Designing a minibinder against an AsnC family transcriptional regulator

The target was an AsnC family transcriptional regulator from Gammaproteobacteria.

Target sequence: MKDIIQLDSLDKRILNALQKDANLNGIALAEAVSSSPASCWRRIRAMQDAGILNKPVYLVDRIAVNKDIDVICMLKLVSHSELDAISFESFINQQDNIVECYTVSGEWDYLLRIVETDIRSYETFLKKVLLRHPTVAHANSRFALSRIKYTTAIPV

Starting binder sequence: SDRDERARREFARQLLEQWEEQAEKLEAKREKYREYRRRGPDSGSPEGRRIESQYRRSLREFRIISRIPRAFFKAHGDDEPEDRIEEFRRLFR

Predicted structure:
Amino acid sequence: MKDIIQLDSLDKRILNALQKDANLNGIALAEAVSSSPASCWRRIRAMQDAGILNKPVYLVDRIAVNKDIDVICMLKLVSHSELDAISFESFINQQDNIVECYTVSGEWDYLLRIVETDIRSYETFLKKVLLRHPTVAHANSRFALSRIKYTTAIPV
Amino acid sequence: SDRDERARREFARQLLEQWEEQAEKLEAKREKYREYRRRGPDSGSPEGRRIESQYRRSLREFRIISRIPRAFFKAHGDDEPEDRIEEFRRLFR
Repeated sequence: MKDIIQLDSLDKRILNALQKDANLNGIALAEAVSSSPASCWRRIRAMQDAGILNKPVYLVDRIAVNKDIDVICMLKLVSHSELDAISFESFINQQDNIVECYTVSGEWDYLLRIVETDIRSYETFLKKVLLRHPTVAHANSRFALSRIKYTTAIPV
Repeated sequence: SDRDERARREFARQLLEQWEEQAEKLEAKREKYREYRRRGPDSGSPEGRRIESQYRRSLREFRIISRIPRAFFKAHGDDEPEDRIEEFRRLFR
């Protein structure tokens, strides 16, 4: 917390409310956080300008749209060169079905989260796309079975 | 191609490993549930509800993972997918 912008109690209440329901606006938000619409708007604008609050998006239920396969894929590159990392990361950013990608410590270089319709589609993506990229040496696919918790909310 | 076939075999190995892991988890939860039932505690106790819930979840997850190797072998034109499933089952031992 001790950053350039210090969040007061009202700022925190606004952030918590909007992370639960970004459709709250005007009077509804002001009532939820015990403030005025004008104050909320100014604070929201300030937090957006500071990069604290990003643009809102809707969330989609992957099962409802037939994305039944949810894979955590650990991946190792052929080399640790900066050129290979740049090439791989550019390639990853082009793949819509890769919904998260992190560099990780340890034996593996990257962690990917990949969603697909079914196992055949995932195998095709793995074999014909991911493993075909020249920077990729190994991939280990772990299937997510039960989704116990998923939230984009950051408690403040 | 040789690259595609190596990738397919490695993926199959990963599926078998994950299926075996889930079978081992299920068997452990099933045994704990059976042991709890033999002692005679009612199903309403907090401990009993936790043990049954863990078993039921493990059973659901095993059912999910079990469908994946079957679909995989069928997609690759395996005439006898049940034989491949039986190979998976032997890995439980």

All structures and binding changes here were computed rather than measured, and reflect how a predictive model judged each variant's interface.

The first design, Arg3His/Leu15Phe/Ile64Leu, was computed to be unfavorable relative to the start. In the binder's first helix, Arg3 had hydrogen-bonded to the backbone of target Leu131 and leaned on Arg132, while Leu15 had rested against target Phe143. Ile64, in the second helix, had only grazed target Leu145. The variant could not be placed reliably on the target, so no new contacts explained the result. The start remained the running best.

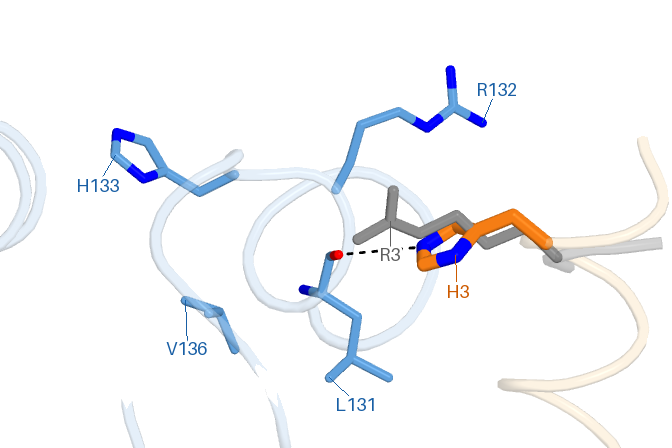
Arg3His near target Leu131, Arg132, His133 and Val136, with the old side chain in gray, the new one in orange and target residues in blue. Only one of the repeated predictions is pictured each time, with dashes for its possible hydrogen bonds; the text counts only contacts that most of the models share.

The replacement Arg8Ser, in the first helix, was computed to be favorable. Arginine had made only glancing contact with target Glu123, whereas serine hydrogen-bonded to both Glu123 and Lys127. A small hydroxyl group can donate and accept hydrogen bonds, which probably suited this pair of opposite charges better than a long, positive side chain. Ser8 was carried forward.

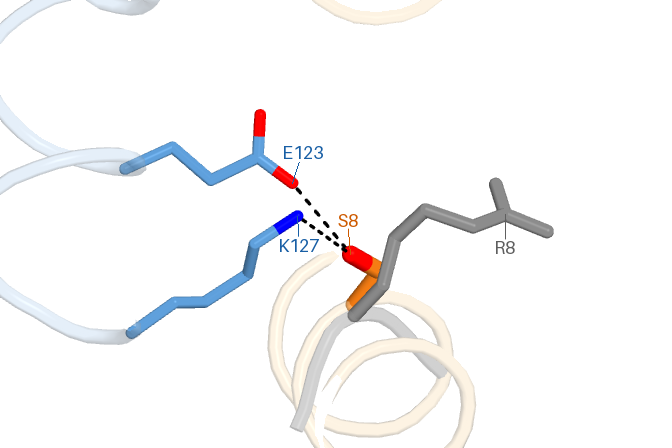
Arg8Ser beside target Glu123 and Lys127.

Adding Arg9Glu/Ser53Leu/Pro69Ala was computed to be favorable, and all three replacements joined the running best. None of these positions had steady contact with the target before or after. New packing appeared elsewhere along the second helix: binder Ile64 met target Leu145, binder Ile68 met target Ile69, and binder Phe72 met target Ile119. Proline disrupts helical hydrogen bonding, so its removal may have let this helix settle, although that replacement was not tested alone.

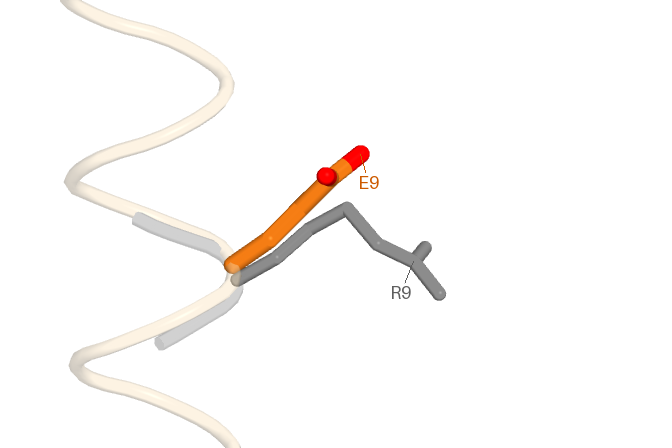
Arg9Glu, with no target residue near enough to be drawn.

Gln18Val/Glu61Asn was computed to be strongly unfavorable and was discarded. Gln18, in the first helix, had hydrogen-bonded to the backbone of target Ser141 and Phe143. Valine kept the packing against target Arg142 but had no polar group to offer that strand. In the second helix, Asn61 still touched target Leu145 and bonded to Ser146, now including its backbone. Binder Phe11 and Ile65 also lost some packing. The missing glutamine bonds seemed the likelier cause, though the two effects could not be separated.

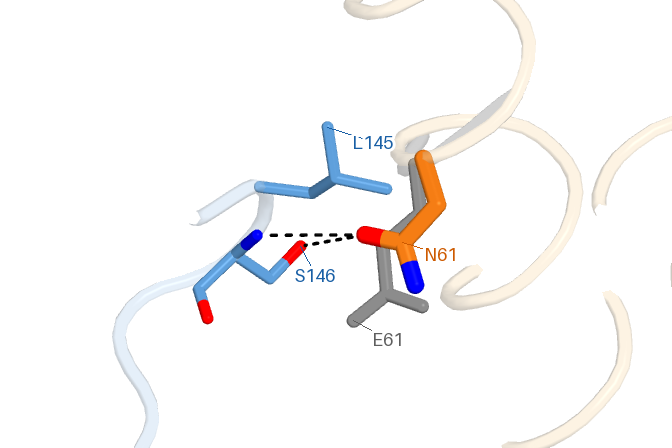
Glu61Asn with target Leu145 and Ser146.

For Gln18Phe/Glu21Ala/Glu61Gln, the computed change was strongly unfavorable, and the running best stood. Phe18 lay against target Phe143 and Leu145 but made no hydrogen bonds to the strand. Ala21 gave up the salt bridge from the first helix to target Arg142, and Gln61 stayed on target Leu145 while losing the bond to Ser146. The added hydrophobic contact apparently did not compensate for these combined polar losses.

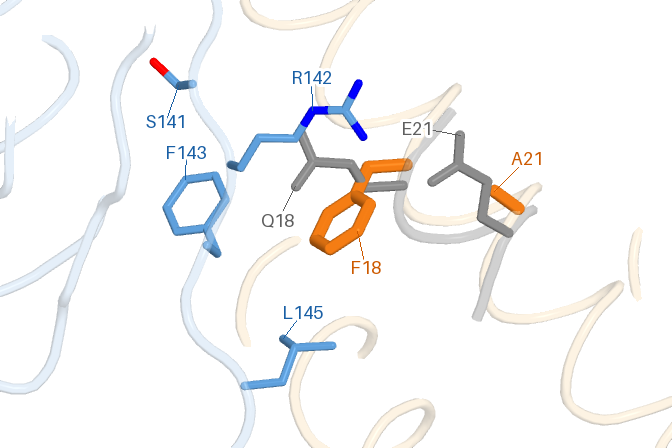
Gln18Phe and Glu21Ala with target Ser141, Arg142, Phe143 and Leu145.

Asp4Asn, near the start of the first helix, was computed to be unfavorable and was not kept. Aspartate had formed salt bridges with target Lys128 and Arg132, while asparagine merely brushed Lys127 and Arg132. Binder Ala7 also lost its packing against target Lys127, and binder Ser8 its bond to target Glu123. Because aspartate and asparagine are nearly the same size, the comparison pointed to the negative charge as the useful feature.

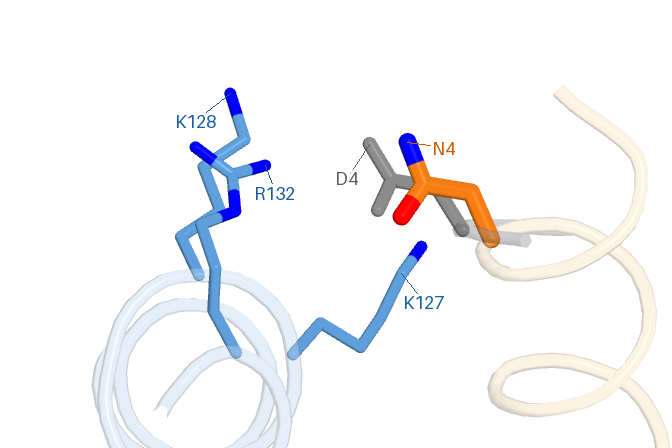
Asp4Asn near target Lys127, Lys128 and Arg132.

On its own, Gln14Ala was computed to be strongly unfavorable, so Gln14 stayed. From the first helix, its amide had hydrogen-bonded to the backbone of target Ala139 and Ser141. Alanine made no lasting contact, and binder Phe11 and His76 lost some packing as well. An exposed strand backbone offers polar groups in fixed orientations, and glutamine appeared to have the reach and chemistry to meet them.

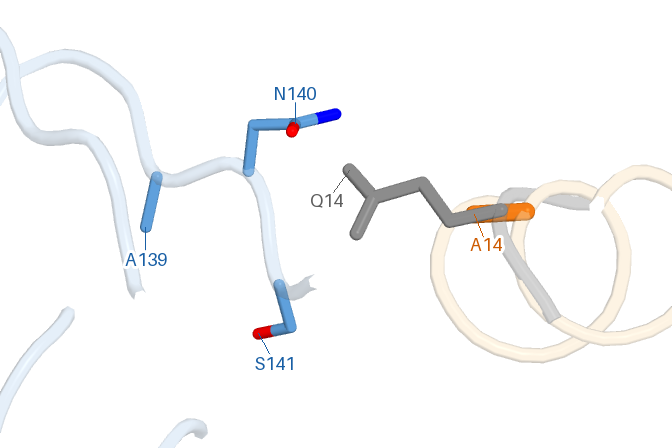
Gln14Ala opposite target Ala139, Asn140 and Ser141.

The design carrying Ser1Arg/Phe11Trp was computed to be strongly unfavorable and was set aside. Position 1, at the binder's tip, had no steady contact in either form. Phe11, in the first helix, had sat among target Ile119, Tyr122, Glu123, Leu126, Ser141 and Phe143, between a helix and a strand. Tryptophan touched the same residues, so the contacts did not explain the drop. Crowding by its larger ring was one possibility, but an effect of Arg1 could not be excluded.

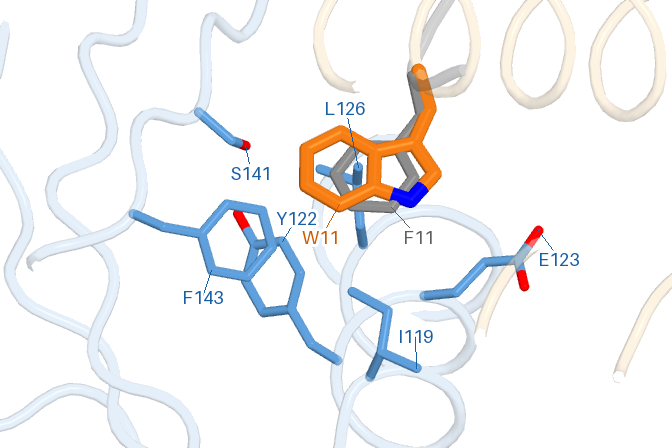
Phe11Trp among target Ile119, Tyr122, Glu123, Leu126, Ser141 and Phe143.

Ser8Gly/Phe11Tyr gave a strongly unfavorable computed result, leaving the running best unchanged. Glycine lost serine's hydrogen bonds to target Glu123 and Lys127. Tyrosine kept the neighbors of Phe11 except target Ser141, and other losses included the bond from binder Gln18 to the backbone of target Phe143. Glycine may have loosened the helix, the tyrosine hydroxyl may have fitted poorly in a largely hydrophobic site, or both.

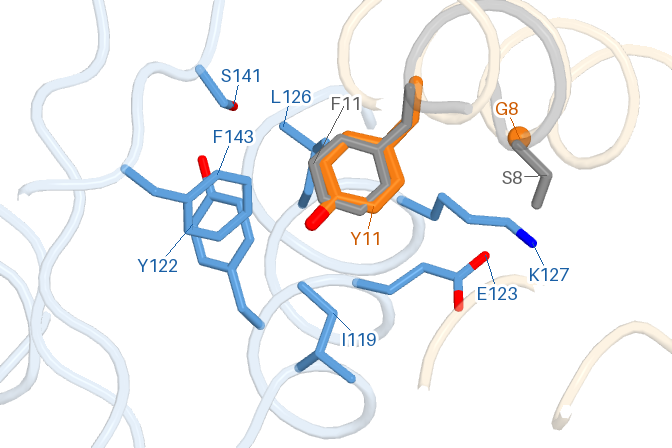
Phe11Tyr and Ser8Gly with target residues including Tyr122, Glu123, Lys127 and Phe143.

Ile64Leu/Ala75Leu, both in the second helix, was computed to be favorable and became the running best. Leu64 rested against target Leu145 as isoleucine had. Ala75 had hardly reached target Arg120, whereas leucine packed against it, plausibly using the nonpolar stretch of the arginine side chain. That was the clearer structural change, but a better fit at position 64 could also have contributed.

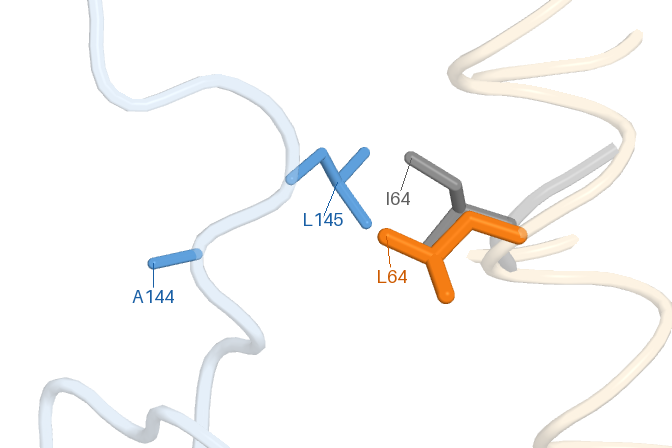
Ile64Leu beside target Ala144 and Leu145.

Glu61Asp was computed to be roughly neutral, and Glu61 was retained. The shorter aspartate preserved the packing against target Leu145 and the hydrogen bond to Ser146, and exchanged packing on that serine for a bond to its backbone. This target loop seemed to accommodate either acidic side chain.

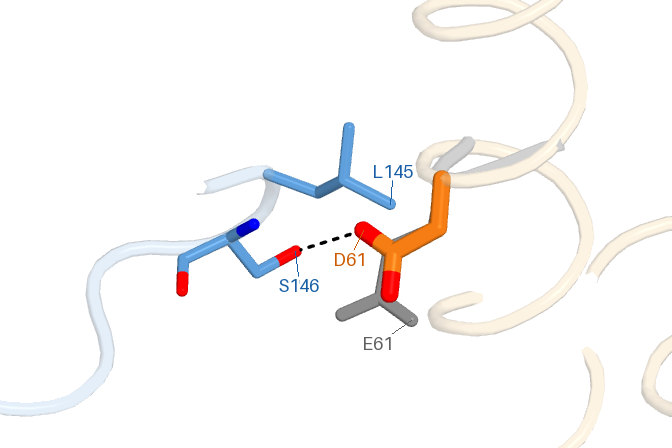
Glu61Asp with target Leu145 and Ser146.

The computed effect of Asp4Gly was unfavorable, so aspartate stayed. The salt bridges to target Lys128 and Arg132 disappeared, leaving only a faint touch on Lys127. Glycine's flexibility may have played a part, but the asparagine and glycine results together suggested that this basic patch favored a negative partner.

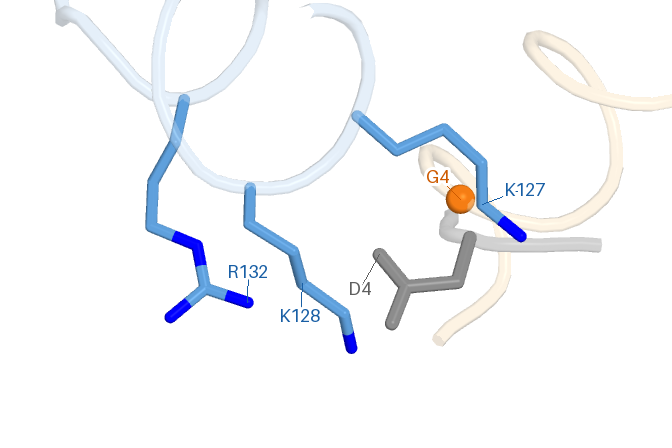
Asp4Gly near target Lys127, Lys128 and Arg132.

Arg3Asp/Gln14Glu/Phe72Ile was computed to be strongly unfavorable and was dropped. In the running best, binder Arg3 had lain close to the similarly charged target Arg132, yet aspartate gained no steady contact there. Ile72 kept phenylalanine's packing against target Ile119 and Glu123. Glu14 bonded to target Asn140 instead of the backbone of Ala139 and Ser141, and binder Gln18 lost its bond to target Phe143. Charged glutamate cannot donate hydrogen bonds as glutamine does, which offered a plausible explanation without isolating the cause.

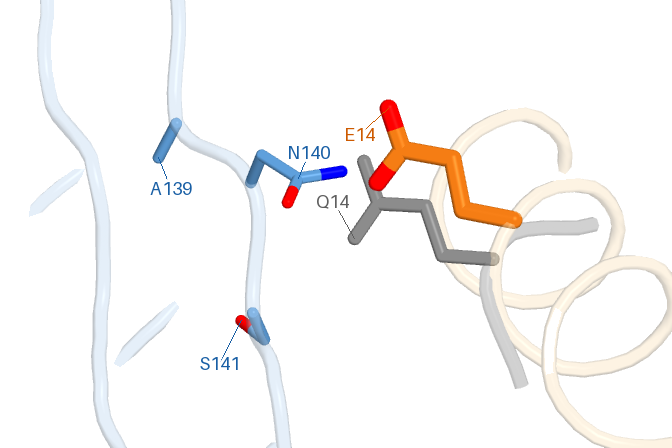
Gln14Glu opposite target Ala139, Asn140 and Ser141.

Phe11Leu was computed to be favorable and entered the running best. Leucine stayed against target Tyr122, Glu123, Leu126 and Phe143 but no longer reached Ile119 or Ser141. Nearby, binder Gln18 gained packing against target Phe143 and lost its bond to the backbone of Ser141. A shorter list of contacts therefore did not mean weaker predicted binding. The smaller side chain may have let the helix seat more comfortably, a reading consistent with the designs containing tryptophan and tyrosine.

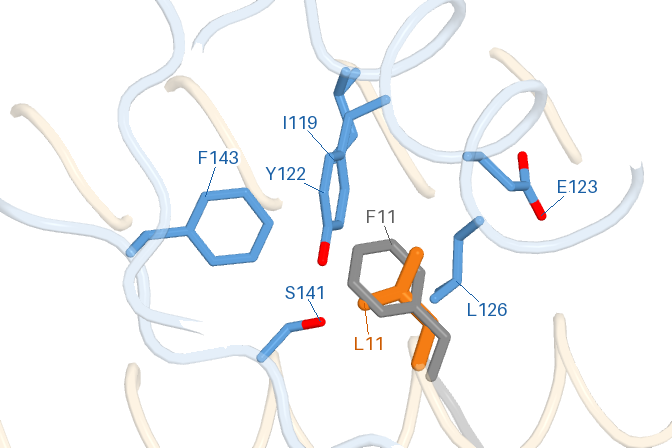
Phe11Leu among target Ile119, Tyr122, Glu123, Leu126, Ser141 and Phe143.

With Arg3Ala/Ser8Trp/Arg57Glu, the change was computed to be unfavorable, and none of the replacements was kept. Ala3 lost the hydrogen bond to the backbone of target Leu131. Trp8 only skimmed target Glu123, where serine had bonded to it and to Lys127. In the second helix, Glu57 lost arginine's packing against target Ile148. Each replacement removed an interaction, so any of them could have contributed.

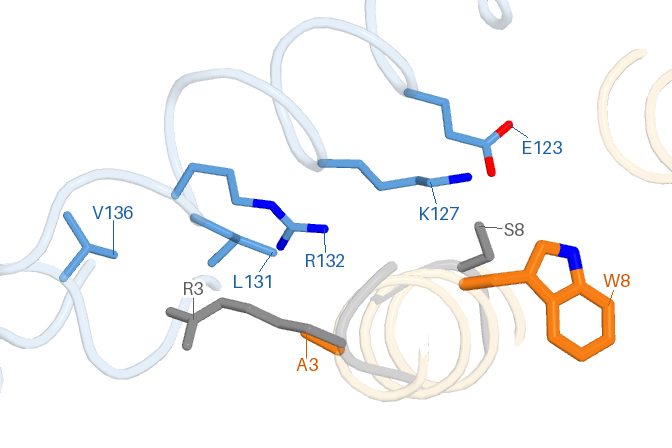
Ser8Trp and Arg3Ala with target Glu123, Lys127, Leu131, Arg132 and Val136.

Gln14Phe/Ile68Met/Phe72Trp was computed to be strongly unfavorable and was not adopted. Phe14 lay over target Ala139, Asn140 and Ser141 without glutamine's backbone bonds. Met68 kept target Ile69 and Phe143 as neighbors but lost Ile119, while Trp72 touched target Ile119 and bonded to Glu123. Covering polar backbone without bonding to it was probably costly, in keeping with Gln14Ala, although the other replacements may have mattered too.

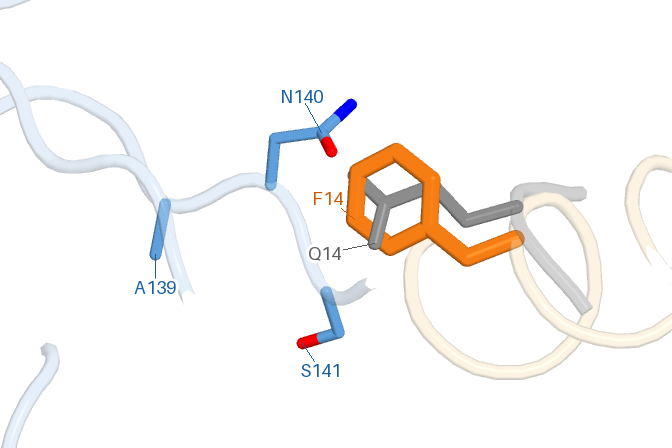
Gln14Phe opposite target Ala139, Asn140 and Ser141.

The best design overall carried Arg8Ser/Arg9Glu/Phe11Leu/Ser53Leu/Ile64Leu/Pro69Ala/Ala75Leu. It was computed to be far more favorable than the start, and its interface was predicted with confidence.

Final binder sequence: SDRDERASEELARQLLEQWEEQAEKLEAKREKYREYRRRGPDSGSPEGRRIELQYRRSLREFRLISRIARAFFKLHGDDEPEDRIEEFRRLFR

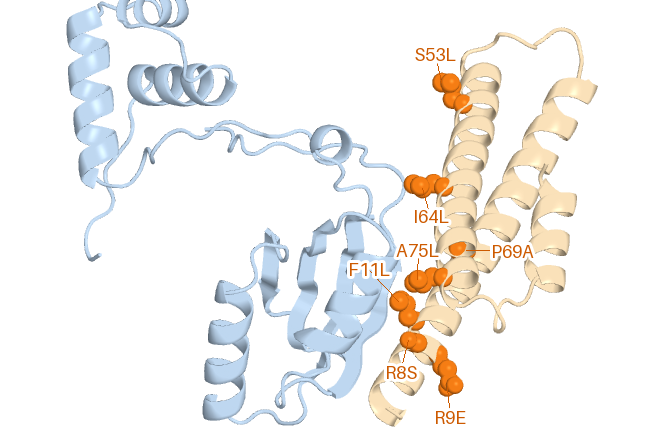
The whole final complex, with the target in pale blue, the binder in pale orange and side chains that differ from the start as orange spheres.

Along the binder's first helix, the predictions favored a negative charge at position 4 facing target Lys128 and Arg132, a small hydrogen-bonding serine at 8 facing target Glu123 and Lys127, and a medium-sized hydrophobic leucine at 11 between the target's helix and strand. They also favored glutamine at 14 to bond with the strand backbone. Single replacements supported each of these choices. Support for Gln18 on that same backbone, and for Glu21 opposite target Arg142, came from combined replacements and was less certain.

Along the second helix, the favored designs placed hydrophobic side chains at 64, 65, 68, 72 and 75, covering target Leu145, Phe143, Ile69, Ile119 and Arg120, with either acidic residue tolerated at binder position 61. The predictions argued against neutralizing position 4 or giving up the amide at 14. More tentatively, they argued against a nonpolar residue at 18, glycine or bulky residues at 8, larger aromatics at 11, and proline within the second helix.